# Reading an antibody interface on a Leeia thioredoxin family protein

The target is a thioredoxin family protein from Leeia, and the sequence shown may be one domain of it. The site combines loops with helix and strand residues, and the binder is an antibody Fv.

Target sequence: MFRIPSLTAVLLTLPLWLMSQMAHALEIKPYSAATLQTLQAEGKPVAVHFHADWCPTCRAQSLSFQAMKQDTQLKDVTLLVANYDTEAALKQRMQIRAQSTVVVFRGKHETARQGGYTEVAPLKTALLTAVAH

Starting binder: VH: EVQLVESGGGLVQPGGSLRLSCAASGYTFSNYVINWVRQAPGKGLEWVGWISFSSGKKTYAADFKRRFTFSLDTSKSTAYLQMNSLRAEDTAVYYCAKVSSGLFSRKDFKIVWGQGTLVTVSS VL: DIQLTQSPSSLSASVGDRVTITCSASQDIGNLLNWYQQKPGKAPKVLIYFASWLDSGVPSRFSGSGSGTDFTLTISSLQPEDFATYYCQQGHGTPYTFGQGTKVEIK

Here is the predicted structure of the unmutated complex.
């Protein structure tokens, strides 16, 4: 005999599922020139992470960014993951000299540039420089 | 468990050449880097450079760039350090160190050193 | 090149002592600093990655802290097996560099 969950239990399960799908936090996407150009033209907060699979620092940073996907303070920020080994034009334009560099923009204006930090707190602080207020 | 074994050290005259090997055994991730580090007798540690097993990308400390060459044999899980035009100041224990990282947690990060191989450059 | 300066260069301590070793970088290196232990005739062994990440199997009496330019390795209660030379190493920029070492000796 199946028992229908109480009205209270149904409401609690539904909001949790909906909050997960409705909650905006850090969006992480592969870099493309078109994506960066669009976000910058729209004045949106965007950061570029110069990542290489052989780079332990880059992998440690990625663990921290994944943890930030649940942080609603970053709901409007997009992180674009650029391949450090292949994005020669982007590296030249942004003057990137090392893998693991994170460059942060509000629209077309660079608001932060950070290398050498792998923990959530300093990385989040850098990302928040692009967020209004 | 990953183990690294260096070999190929020995006595060589100034101006000579020597090839060191760094053989990896045990479980091996494809996305790792081999660093070469040397230690002269009674001295500290000096970084020589690194090579990536996944990409073949190499970086050398400036003092070694013209005389030392890294290479790989991926079928043998072995990195090589070719040393040419050796000088007395190249006398040292040479280590390889594997730096690897996983996808899921901090516990997947590993730095493993080999036992070292002694290179003596003397007349 | 990024210079790392360890302090002290050597120290004498008794079993059970709290030992603190510092490493200062000539520029901001974030938290990209490793600590190694080396015993005579042996290869270095990593203790700590990224300033504070204790390697698997390293006793919890070892800890690391710091970021930017100033870093600390702490041994909370020195054990007989901890008498060794300790090196810091930066991974921020090539060439990677090591501190000069700190020798920890029995008093």

The site includes a stretch from D53 to L63, another from G115 to E119, and residues D85 and A98 to S100. Target residues have no prefix, while H: and L: mark the binder's heavy and light chains. Numbering is sequential along each chain and follows no antibody scheme.

All structures and binding changes here are computed, not measured. Each variant is made from, and compared with, the best design so far, called the incumbent.

## Around E119 and the target helix

Problem: Assess whether L:W53Y is likely to gain or lose affinity for the target.

Solution: Likely neither; predicted affinity holds, and the incumbent stays. In CDR-L2, tyrosine keeps tryptophan's hydrogen bond to E119 and also rests against it. Elsewhere, H:R106 picks up contacts with A60 and S64, while H:F109 loses R59 and A60. Either polar aromatic seems adequate here.

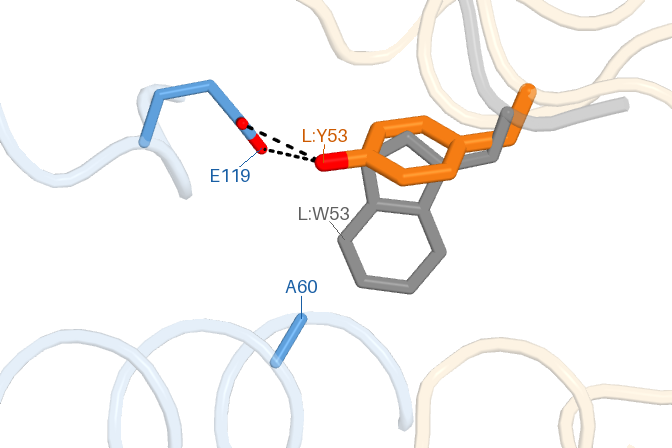
L:W53Y is shown near A60 and E119, with the old side chain gray, the new one orange and target residues blue. Throughout, dashed lines are the polar contacts of just the one model drawn; the text follows the consensus of the predictions, so the two can differ.

Problem: H:F109W would impair recognition of the target. True?

Solution: True, recognition is predicted to suffer, so phenylalanine stays. Both rings at this CDR-H3 position lie against P56, R59 and A60, though the variant loses the packing of H:S52 against W54. The larger ring may be harder to accommodate, but its own contacts do not explain the loss.

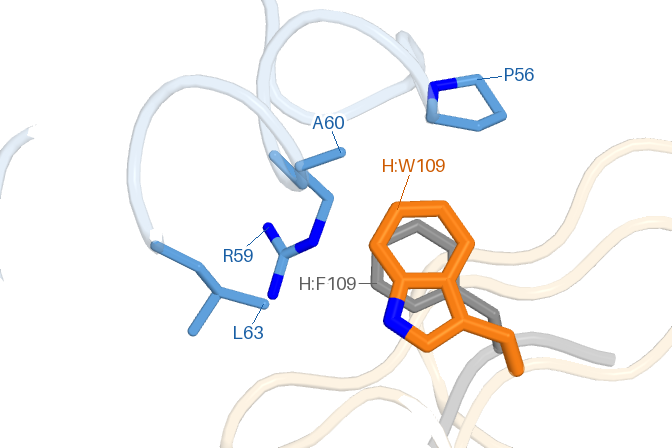
H:F109W is shown with P56, R59, A60 and L63.

Problem: Should L:G91H be considered a gain-of-binding variant?

Solution: Yes, it gains predicted binding and becomes the incumbent. The CDR-L3 glycine has no stable target contact, and histidine only grazes T57. So little contact hardly explains the gain; perhaps replacing a flexible glycine steadies the loop.

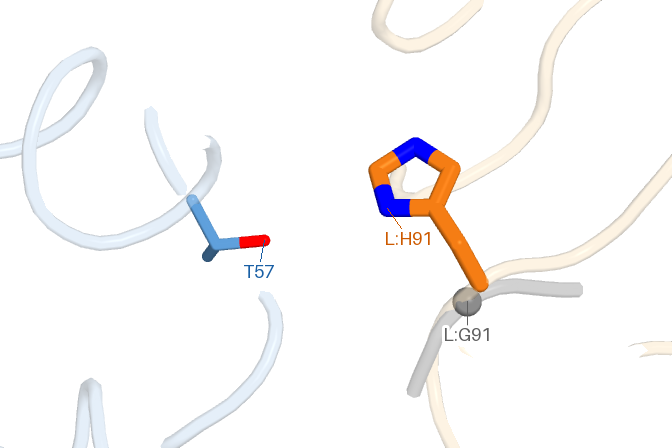
L:G91H is shown beside T57.

Problem: Would you expect H:F104E together with L:L32P to loosen the binder's hold?

Solution: No, the modelled hold tightens, and both substitutions carry forward. In CDR-H3, glutamate only brushes L63, as phenylalanine does. In CDR-L1, proline keeps leucine's packing against T57 and G116. New packing appears between H:N31 and R59, L:D28 and Y117, and L:N31 and T118. Proline may hold CDR-L1 in a useful shape, but neither substitution can be credited alone.

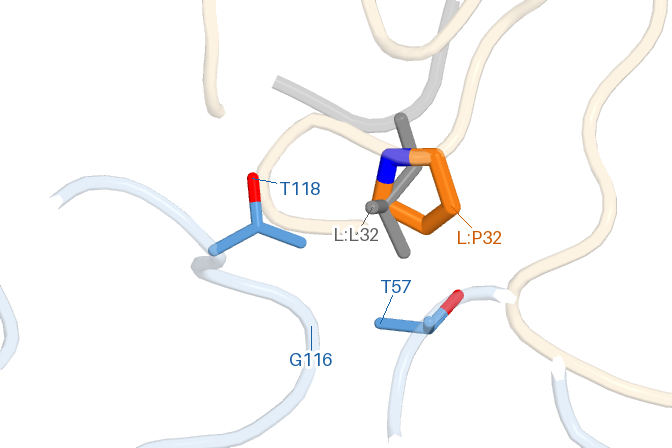
L:L32P is shown with T57, G116 and T118.

Problem: Summarise the binding consequence of H:L103F.

Solution: Enhanced binding is predicted, and this variant becomes the incumbent. The CDR-H3 leucine leans only on R59, whereas phenylalanine covers P56, R59, A60 and L63 and hydrogen bonds to R59 through its backbone. The broad ring probably suits the nonpolar surface of this helix.

Nearby, H:E104 now forms a salt bridge with R59 and H:S101 meets W54, while H:N31, H:S101 and H:F109 give up their packing against R59.

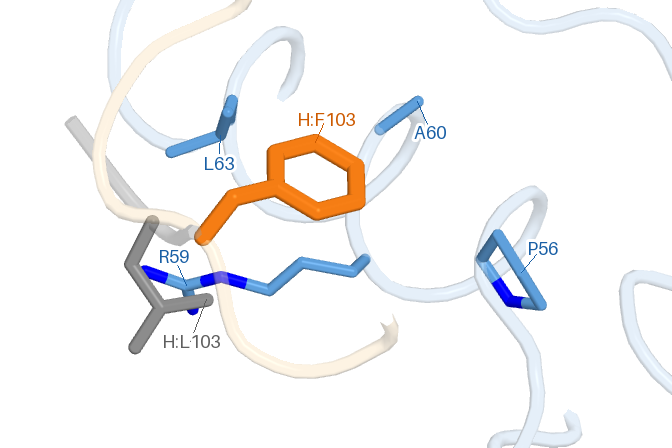
H:L103F is shown with P56, R59, A60 and L63, with the old binder overlaid on the new pose.

## The W54 patch and the stretch from G115 to E119

Problem: Evaluate how H:S52M affects the binder compared with the incumbent.

Solution: It probably matches the incumbent in computed binding and is not adopted. Serine in CDR-H2 only skims W54, while methionine lies against both D53 and W54. Added contact does not always bring a benefit.

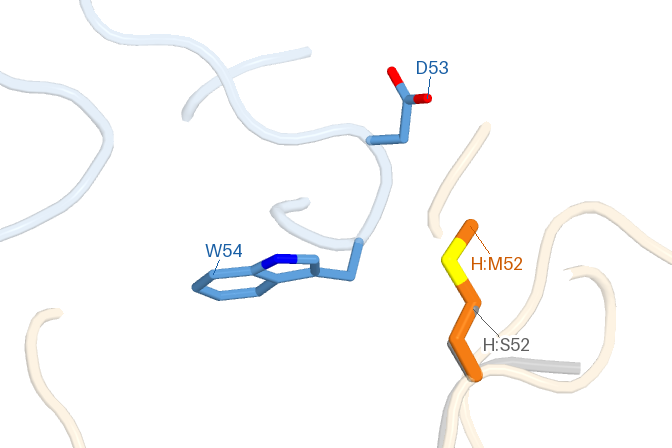
H:S52M is shown next to D53 and W54.

Problem: Assess whether L:P32K is likely to gain or lose affinity.

Solution: It is predicted to lose a great deal, so proline stays. In the incumbent, proline rests on G116. Lysine keeps that contact, adds T57, and hydrogen bonds to S100 and the Q99 backbone. However, L:D28 loses its packing and hydrogen bond with Y117, and L:N31 its bond to the T118 backbone. Fitting in a long, charged side chain appears to disturb the rest of CDR-L1.

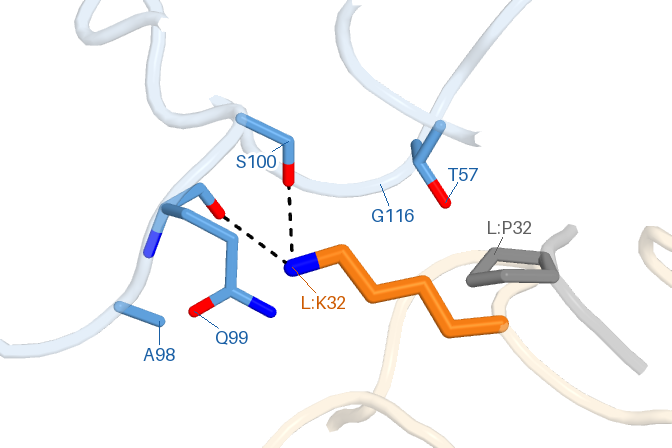
L:P32K is shown among T57, A98, Q99, S100 and G116.

Problem: H:R106H would impair recognition of the target. True?

Solution: Not true; predicted recognition stays steady, and the incumbent remains. The CDR-H3 arginine forms a salt bridge with E119, whereas histidine makes no lasting target contact. The bridge therefore seems to contribute little, as is common when water competes for charged groups.

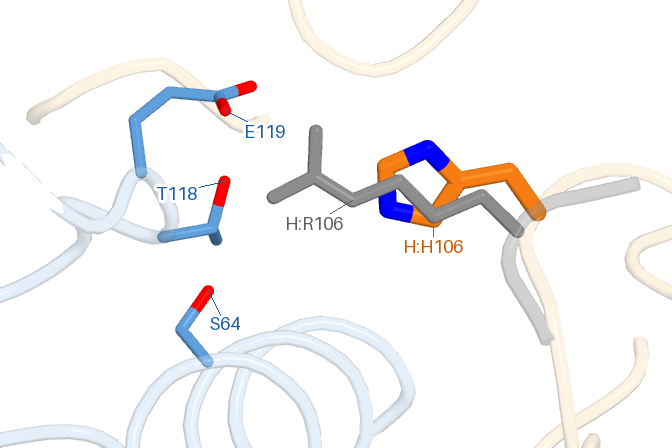
H:R106H is shown with S64, T118 and E119.

Problem: Should H:V99I combined with L:P32H be considered a gain-of-binding variant?

Solution: No, predicted binding falls sharply, and neither substitution is kept. In the incumbent, H:V99 of CDR-H3 grazes P56 and L:P32 sits against G116. The variant cannot be placed reliably on the target, so its contacts are unknown. Crowding at L:32 would fit the lysine result, but the isoleucine could also be responsible.

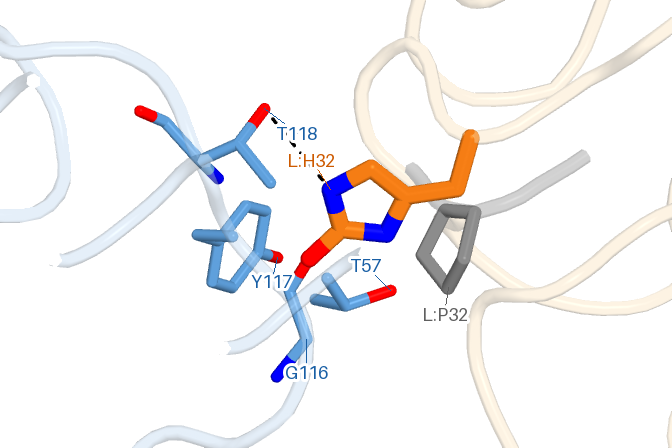
L:P32H is shown with T57, G116, Y117 and T118.

Problem: Would you expect L:G30V to loosen the binder's hold?

Solution: Yes, the modelled hold loosens greatly, and glycine stays. This CDR-L1 glycine lightly touches G115, G116 and Y117. Valine presses against G116 and Y117, but L:D28 loses its contacts with Y117, and H:E104 its salt bridge with R59. The loop may need glycine's small size or backbone freedom to lie close to the target.

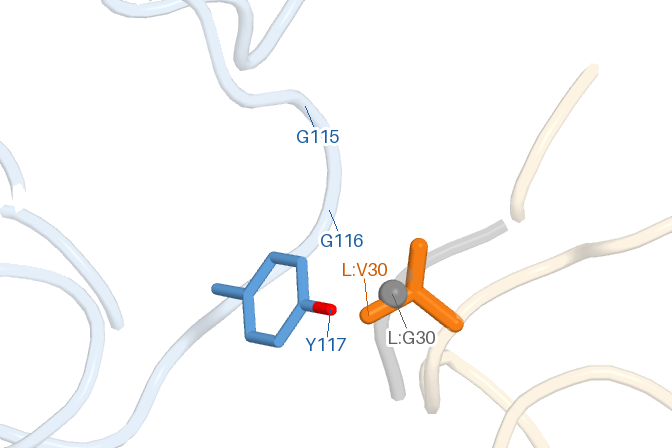
L:G30V is shown beside G115, G116 and Y117.

Problem: Summarise the binding consequence of L:N31K.

Solution: Predicted binding is essentially unaltered, and asparagine stays. It packs against T118 and hydrogen bonds to that residue's side chain and backbone. Lysine loses all of this but preserves the backbone-to-backbone hydrogen bond with G116, while L:P32 gains contact with T57. The main chain may matter more than the side chain at this CDR-L1 position.

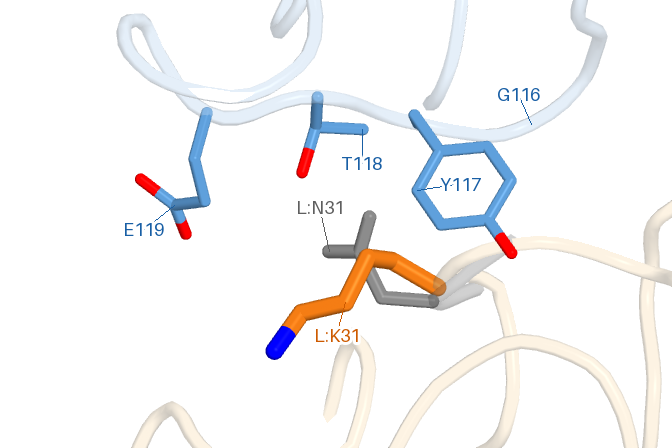
L:N31K is shown with G116, Y117, T118 and E119.

## The helix face and the surface near G115

Problem: Evaluate how L:H91E affects the binder compared with the incumbent.

Solution: It is predicted to match the incumbent, which keeps its histidine. Both side chains make only glancing contact with T57 and Q99. Since such different residues serve about equally, the earlier gain may come from replacing glycine rather than from histidine's particular chemistry.

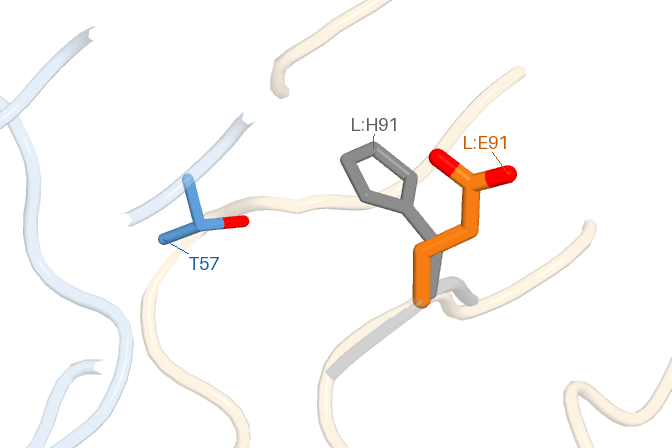
L:H91E is shown near T57.

Problem: Assess whether H:F103W with L:I29A is likely to gain or lose affinity.

Solution: It is expected to lose affinity, and the pair is dropped. Tryptophan keeps phenylalanine's backbone hydrogen bond and its packing against R59, A60 and L63, but misses P56. In CDR-L1, alanine loses isoleucine's faint contact with G115 and G116. New contacts from L:P32 to T57 and L:G68 to Y117 do not compensate. A poorer ring fit or a less well supported loop could be the cause, and this variant cannot separate them.

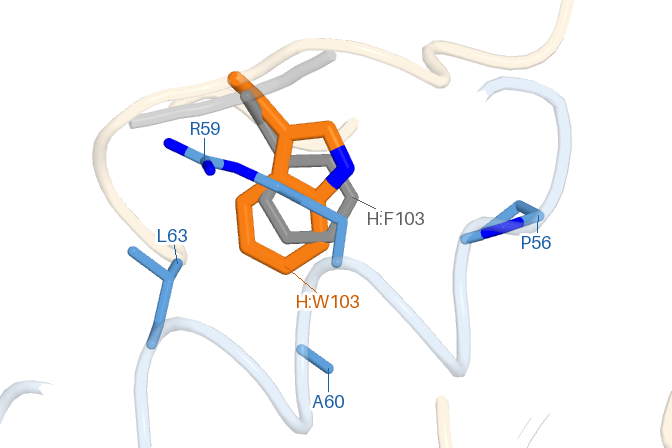
H:F103W is shown with P56, R59, A60 and L63.

Problem: L:G30H would impair recognition of the target. True?

Solution: True, predicted recognition is severely impaired, so glycine remains. Where glycine only brushes G115, G116 and Y117, histidine packs against them and hydrogen bonds to Y117 and the G115 backbone. Yet L:D28 again loses Y117, and L:N31 loses its bond to the T118 side chain. Valine and histidine differ chemically but share this outcome, which suggests that added bulk here displaces the loop.

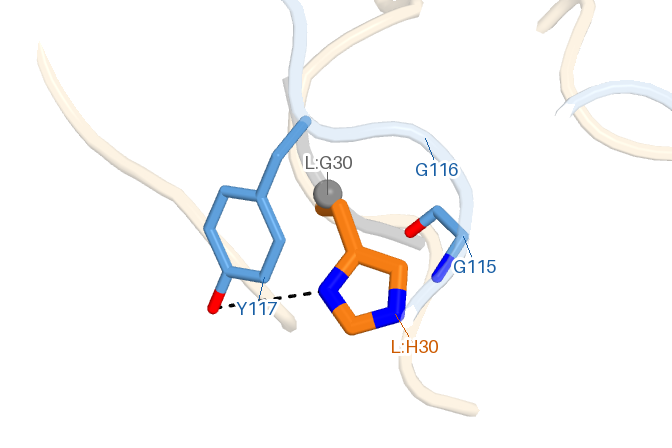
L:G30H is shown beside G115, G116 and Y117.

## Around D85, D53 and W54

Problem: Should H:K57R be considered a gain-of-binding variant?

Solution: No, its computed effect is neutral, and lysine stays. Arginine at this CDR-H2 position retains the salt bridge and packing with D85 but loses lysine's contact with W54. Either positive side chain appears to suit the acidic partner.

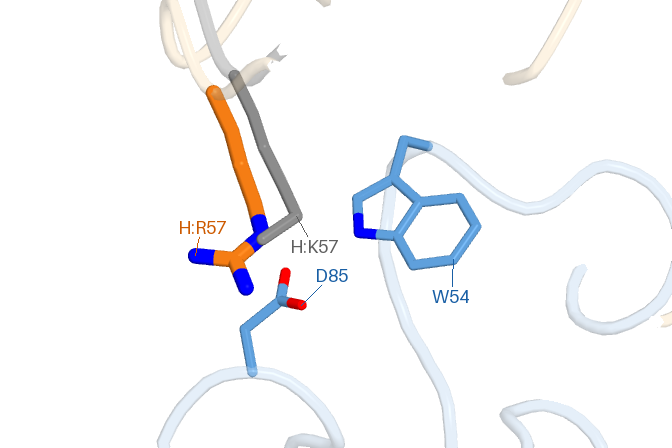
H:K57R is shown with W54 and D85.

Problem: Would you expect H:S101T to loosen the binder's hold?

Solution: No, the predicted hold is about the same, and serine is retained. Both CDR-H3 residues hydrogen bond to the D53 backbone and rest against W54. Threonine, with its extra methyl group, also reaches P56, to no evident advantage.

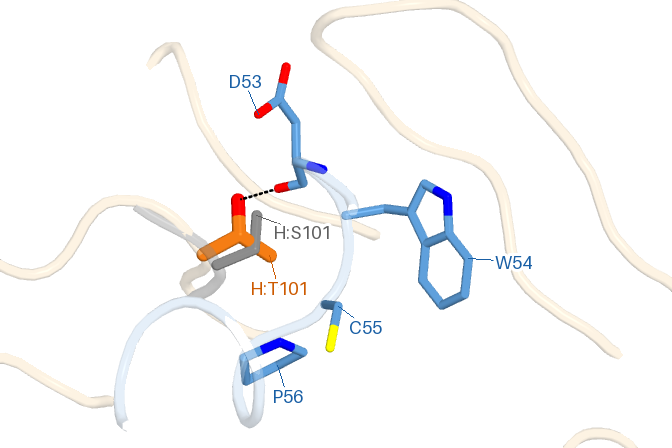
H:S101T is shown alongside D53, W54, C55 and P56.

Problem: Summarise the binding consequence of H:S101P together with H:F109M.

Solution: Reduced binding is predicted, and the incumbent stands. Proline touches W54, P56 and R59 but lacks serine's hydrogen bond to D53, while methionine keeps phenylalanine's contact with P56. H:F103 loses its packing against P56 and A60 and its backbone bond to R59, which now bonds to the H:G102 backbone. CDR-H3 seems to rearrange, though neither substitution can be blamed alone.

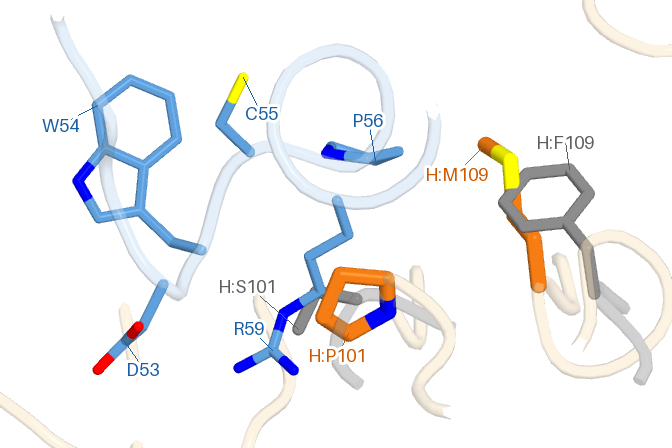
H:S101P and H:F109M are shown with D53, W54, C55, P56 and R59.

## The whole interface

The best design carries L:G91H, H:F104E, L:L32P and H:L103F. It is predicted to bind far better than the starting design, and its interface is modelled with confidence.

Final binder: VH: EVQLVESGGGLVQPGGSLRLSCAASGYTFSNYVINWVRQAPGKGLEWVGWISFSSGKKTYAADFKRRFTFSLDTSKSTAYLQMNSLRAEDTAVYYCAKVSSGFESRKDFKIVWGQGTLVTVSS VL: DIQLTQSPSSLSASVGDRVTITCSASQDIGNPLNWYQQKPGKAPKVLIYFASWLDSGVPSRFSGSGSGTDFTLTISSLQPEDFATYYCQQHHGTPYTFGQGTKVEIK

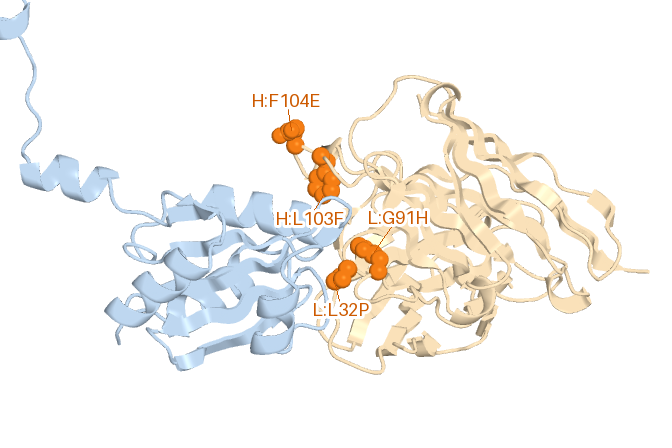
The final complex is shown with the target pale blue, the binder pale orange and the side chains that differ from the start as orange spheres.

On the target helix, the predictions favor phenylalanine at H:103, spread across P56, R59, A60 and L63, and phenylalanine over tryptophan at H:109. Glutamate at H:104 pairs with R59, although its separate value is untested. W54 is met by H:V33, H:W50 and a small hydroxyl-bearing residue at H:101 that also bonds to the D53 backbone. Either lysine or arginine at H:57 complements D85.

Along G115 to T118, the predictions favor a close-fitting CDR-L1, with glycine at L:30, a compact residue such as proline at L:32, L:D28 against Y117, and the L:31 backbone bonded to G116. At L:91, histidine or glutamate is preferred to glycine. H:52, H:106, L:31 and L:53 tolerate the substitutions tried.

The main things to avoid are added bulk at L:30 and a long, charged side chain at L:32. Both create new contacts while breaking those of their neighbors, and predicted binding drops steeply.